The binder covers a small, acidic patch on an acyl carrier protein from Actinomycetes. A short extended stretch of glutamate, phenylalanine and proline runs through this surface, bordered by helical residues and a loop glycine. The binder is a 119-residue nanobody, numbered sequentially along its chain and not by an antibody convention.

Target sequence: MIPARDELIAQLRTMYAQALEFPVEVVTADVDLEAELGLDSLQNTMVLALATDRWRLPSSLGAQEPPTPLTVEAVADRILRSS

Starting nanobody: QWQLVESGGGLVQAGGSLRLSCTASGFPIRFKYVGWYRQTAGNEREWVAFINNKGRTAYADSVKGRFTISRDNAKNTVYLQMNSLKPEDTAVYYCATSSGSYPDGPQYWGQGTPVTVSS

Every structure and every effect on binding described here comes from computation, with no experimental measurement behind it.

In the starting model, CDR2 surrounds target F22, CDR1 touches target P23, and CDR3 reaches target T14, A17 and V24. Framework residues meet target E25, V26 and E36. Each variant is built from and compared with the reference, meaning the best design so far. All replacements are in the binder.

## Variant 1

The combination of A58→M, Y102→H and P106→G is predicted to bind far more weakly than the starting design. In the reference, binder A58 and Y102 both rest against target F22, Y102 also meets target E21, and P106 only grazes target E25. The variant cannot be placed reliably on the target. Methionine may be too large for the space beside F22, but its effect cannot be separated from the others.

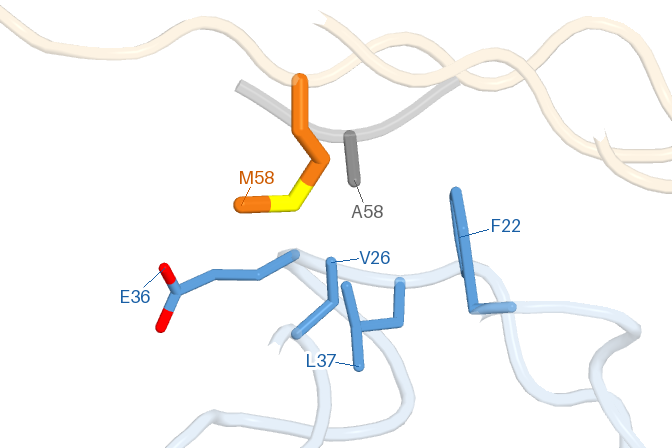
A58→M is shown near target F22, V26, E36 and L37, with the old side chain in gray, the new one in orange and target residues in blue. Throughout, dashed lines are the polar contacts of just the one model drawn; a bond that most other predictions lack is treated as absent in the text.

## Variant 2

R56→E alone gives a poorer predicted binder. This CDR2 arginine lies against target L20 and F22 and hydrogen-bonds to the backbone of target L37 and G38, whereas glutamate hardly reaches them. Binder K54 also loses its salt bridge to target E21, although N53 gains a hydrogen bond there. A negative side chain probably suits neither the backbone carbonyls nor the acidic surroundings.

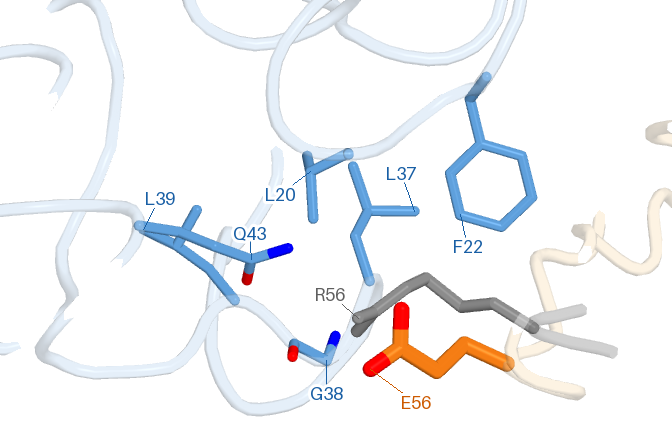
R56→E is shown with target L20, F22, L37 and G38.

## Variant 3

With T57→N, Y102→R and D104→N, the design scores about level with the reference, which is retained. Binder positions 57 and 104 stay at the fringe of the interface. R102 gives up the tyrosine's packing against target E21 and F22, and some packing elsewhere is lost, while binder N53 gains packing and a hydrogen bond with E21. The Y102 contacts therefore appear dispensable, or at least replaceable.

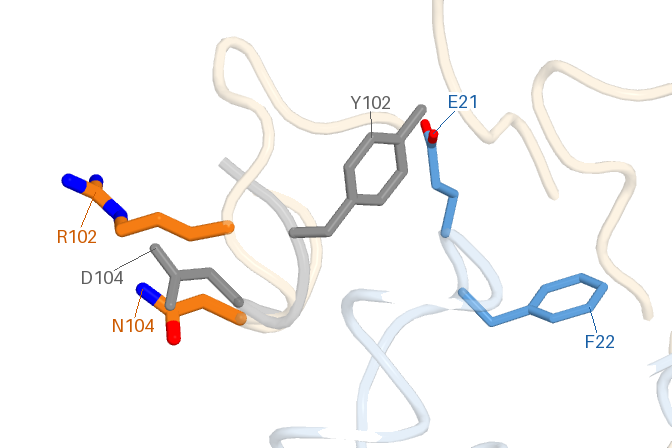
Y102→R and D104→N are shown with target E21 and F22.

## Variant 4

Pairing N52→P with G105→A scores far below the reference. Binder N52, in CDR2, hydrogen-bonds to the backbone of target L20 and sits against E21 and F22, while binder G105 makes only glancing contact. No dependable model of the new complex emerges. Proline cannot donate a hydrogen bond and restricts the loop, a plausible cause, though the alanine may contribute.

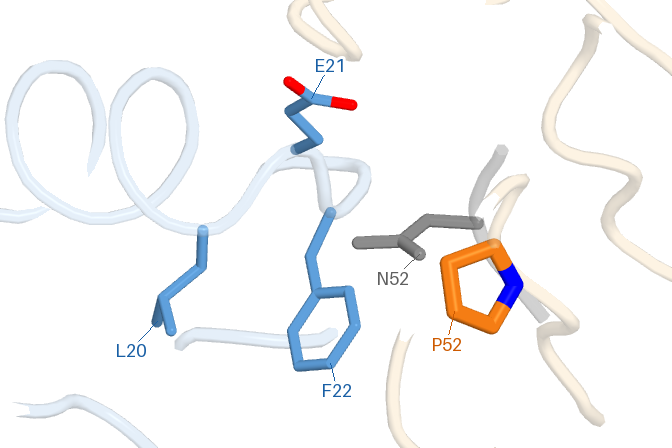
N52→P is shown beside target L20, E21 and F22.

## Variant 5

Y33→V together with T57→I makes a much poorer predicted binder. Binder Y33, in CDR1, covers target P23 in the reference, and T57 lies at the edge of target F22 and E36. The variant's binding position is uncertain. Aromatic rings stack well on proline, and valine may be too short to substitute, but neither replacement is tested alone.

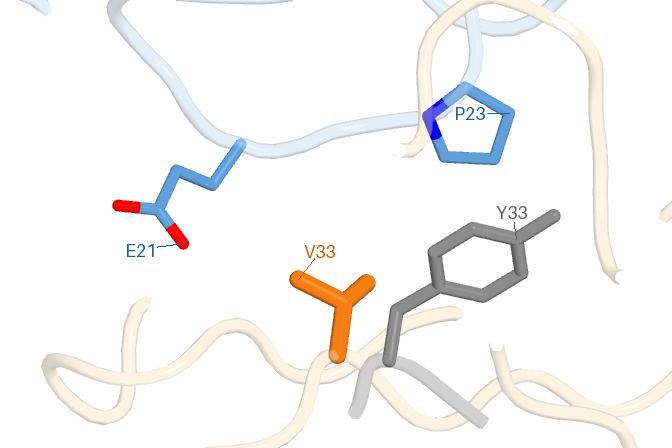
Y33→V is shown with target E21 and P23.

## Variant 6

A variant carrying Y33→E, Y102→W and D104→P is predicted to bind much more weakly. It exchanges the ring over target P23 for an acid, enlarges the residue against target E21 and F22, and puts another proline in CDR3. Charge repulsion, crowding or a changed loop shape could each be responsible, and without a reliable structure the cause stays open.

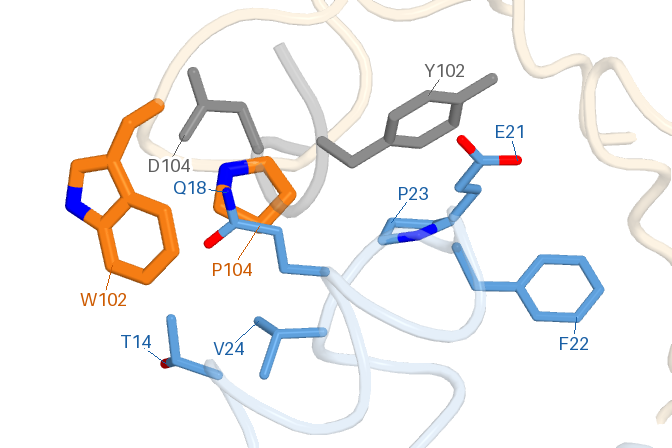
Y102→W and D104→P are shown with the variant laid onto the reference pose, near target T14, Q18 and E21 to V24.

## Variant 7

F50→Y, A58→G and D104→G together score far below the reference. Binder F50 normally nestles against target F22, P23 and V26, with A58 also touching F22 and D104 barely involved. The model gives no trustworthy placement for the variant. Adding a hydroxyl and removing a methyl group may both disturb this nonpolar cluster, and the glycines may loosen the backbone.

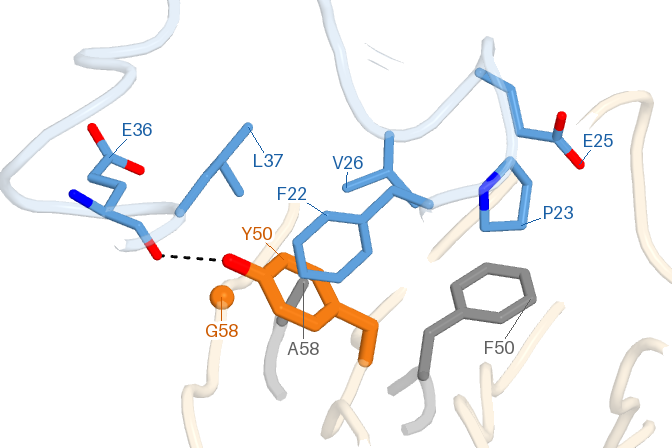
F50→Y and A58→G are shown with target F22, P23, E25 and V26.

## Variant 8

Y33→L, R56→Q and T57→V yield a better predicted binder, which becomes the reference. Binder L33 still covers target P23, and V57 remains peripheral. Q56 keeps the hydrogen bond to the backbone of target G38 but drops the arginine's other contacts. Binder N53 gains a hydrogen bond to target E21, while Y37, K54 and P103 each lose some packing. These contacts do not readily explain the gain.

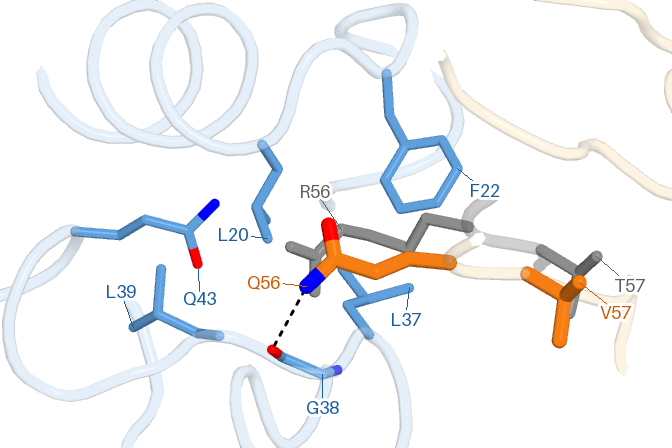
R56→Q and T57→V are shown near target L20, F22, L37 and G38.

## Variant 9

With K32→G, L33→Y and S99→W, the design is predicted to bind more tightly, and all three replacements carry forward. The restored Y33 spans target F22 as well as P23. Binder positions 32 and 99 have no stable contact with the target before or after, so any effect is presumably indirect. In CDR3, S101 takes over from Y102 against target E21 and hydrogen-bonds to it, suggesting that the loop has shifted.

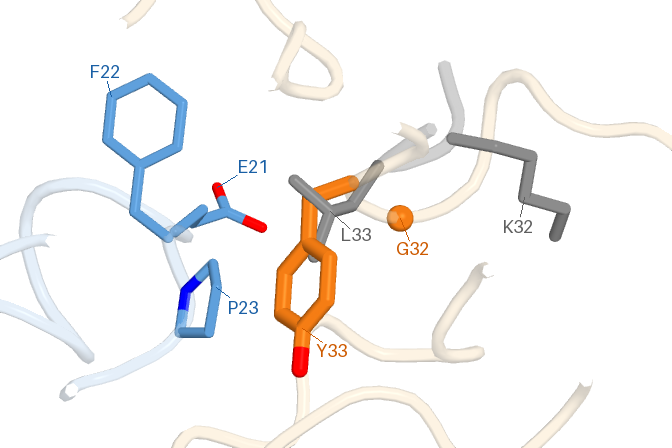
L33→Y and K32→G are shown with target E21, F22 and P23.

## Variant 10

Y33→L combined with K54→R scores far below the new reference. Binder L33 still touches target F22 and P23, and R54, like the lysine, only brushes target E21 and Q43. The visible loss is at binder S101, which no longer engages E21. Leucine at 33 was part of the gain in variant 8, so any cost it carries here likely depends on its neighbours.

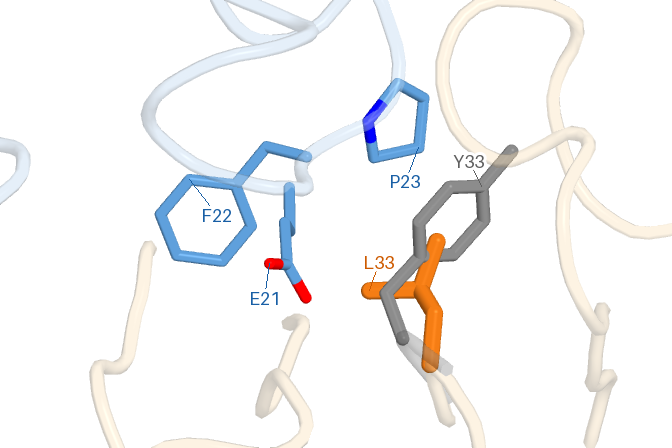
Y33→L is shown beside target E21, F22 and P23.

## Variant 11

The single replacement N53→D is predicted to bind more weakly. Binder N53 hydrogen-bonds to target E21, whereas aspartate brings a negative charge close to that carboxylate. Because the two side chains have nearly the same shape, repulsion and the lost bond are the likely causes. A new hydrogen bond from binder Q56 to target Q43 does not compensate.

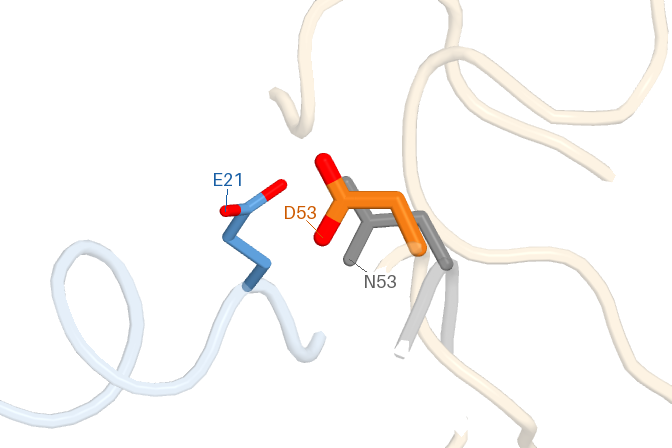
N53→D is shown next to target E21.

## Variant 12

K54→R with Q56→R scores above the reference and takes its place. Binder R54 now forms a salt bridge with target E21. R56 retains the backbone hydrogen bond to target G38 and adds packing against F22 and G38, and binder D61 no longer sits close to the like-charged target E36. Positive charge in CDR2 plausibly suits this surface, but the replacements are not separated, and R54 formed no such bridge in variant 10.

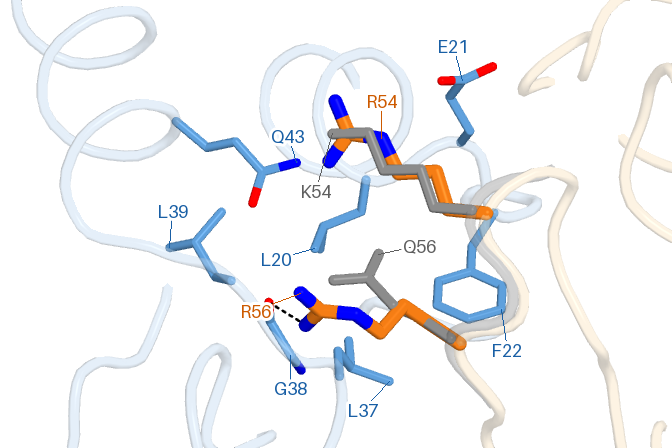
Q56→R and K54→R are shown with target E21, F22, G38 and their neighbours.

## Variant 13

N53→R on its own gives a better predicted binder and is carried forward. The hydrogen bond from binder position 53 to target E21 becomes a salt bridge, although binder S101 loses its own hydrogen bond to that residue. Arginine improves on asparagine here while aspartate fell below it, which points to charge complementarity with E21.

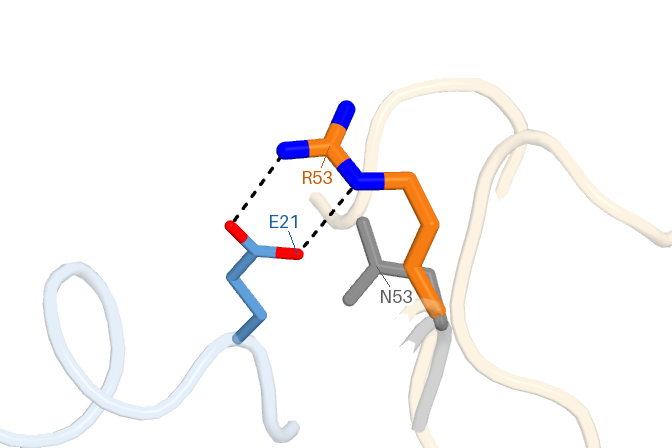
N53→R is shown next to target E21.

## Variant 14

G32→R, R56→N and P103→E produce a far poorer predicted binder. In the current reference, binder P103 lies against target T14 and Q18 and shares a backbone hydrogen bond with target V24. E103 keeps only the T14 contact. Binder Y102 takes over the bond to V24 and moves onto target E21 and F22, while S101 leaves E21. Binder N56 touches F22 where the arginine touched target G38, and position 32 stays out of contact. Losing the proline may rearrange CDR3 unfavorably, though the other replacements could share the cost.

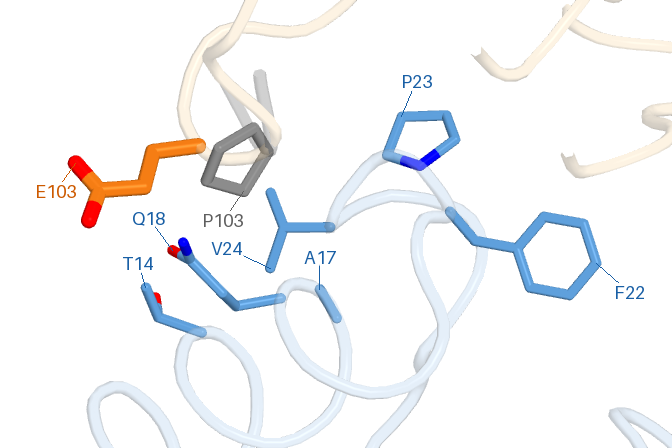
P103→E is shown with target T14, A17, Q18 and V24.

## Variant 15

The set Y33→W, N52→H and Y102→W is predicted to bind far more weakly. In the reference, binder Y33 and N52 both touch target F22, N52 bonds to the backbone of target L20, and Y102 has no persistent contact. The variant finds no convincing binding position. All three side chains grow, so crowding is a reasonable but unconfirmed explanation.

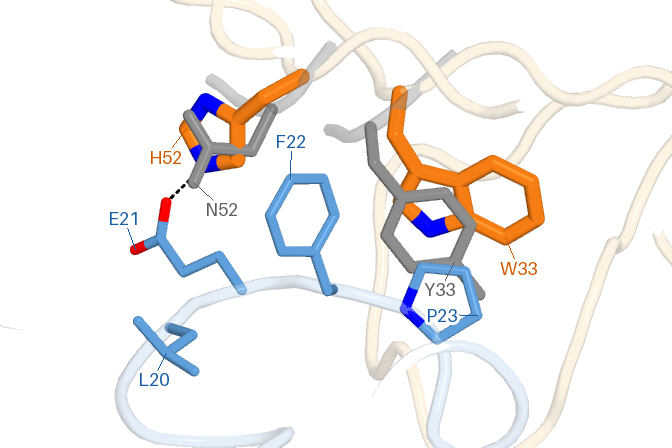
N52→H and Y33→W are shown beside target L20 to P23.

## Variant 16

F50→Y alone scores far below the reference. Binder Y50 keeps the packing against target F22, P23 and V26 and even adds a hydrogen bond to target E25, so the contacts do not account for the drop. One possibility is that partly burying a hydroxyl costs more than the new bond returns. This replacement may also have contributed to the result of variant 7.

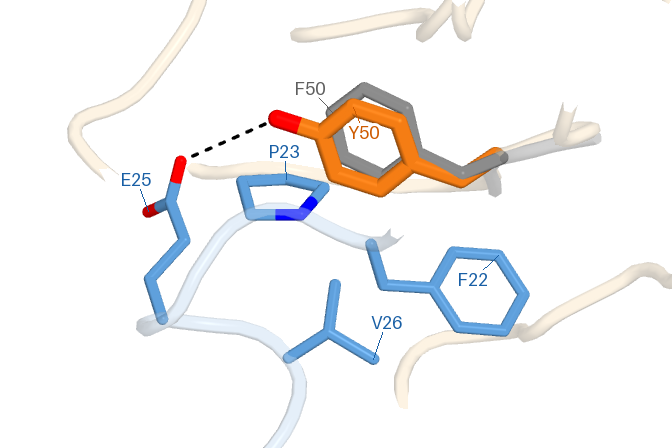
F50→Y is shown with target F22, P23, E25 and V26.

## The resulting design

Variant 13 is the best design overall. It is predicted to bind far more tightly than the starting nanobody, and its interface is modelled with confidence. It carries K32→G, N53→R, K54→R, T57→V and S99→W, with Y33 and R56 back as they began.

Final nanobody: QWQLVESGGGLVQAGGSLRLSCTASGFPIRFGYVGWYRQTAGNEREWVAFINRRGRVAYADSVKGRFTISRDNAKNTVYLQMNSLKPEDTAVYYCATSWGSYPDGPQYWGQGTPVTVSS

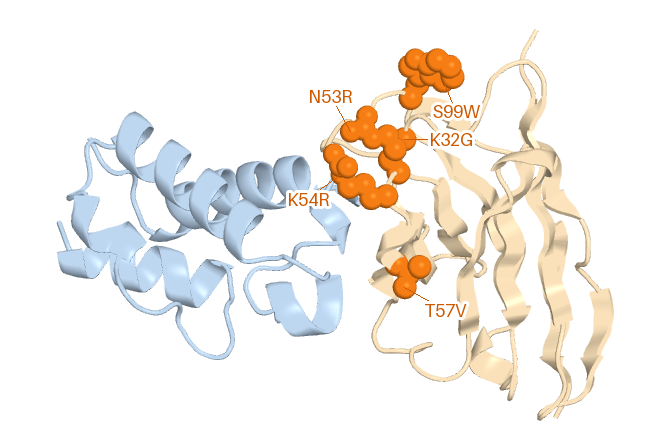
The final complex is shown with the target in pale blue, the binder in pale orange and side chains that differ from the start as orange spheres.

## What the predictions favor

The predictions favor a close-fitting, largely nonpolar cover over target F22, P23 and V26, supplied by binder Y33, W47, F50 and A58. Phenylalanine is clearly preferred to tyrosine at 50. Tyrosine at 33, alanine at 58, asparagine at 52 for the backbone of target L20, and proline at 103 near target T14, Q18 and V24 also appear worth keeping, although that evidence comes from combined replacements.

Around this core, the favored side chains are positive or donate hydrogen bonds. Binder R53 and R54 pair with target E21, with the most direct support at 53, and binder R56 lies against target G38. Framework Y37 and K64 meet target E25 and E36, respectively, though they, like W47, are never varied.

The predictions argue against acidic residues at binder positions 53 and 56 and against a hydroxyl on the ring at 50. More tentatively, they disfavor replacing N52 or P103, and placing a short, acidic or very bulky residue at 33.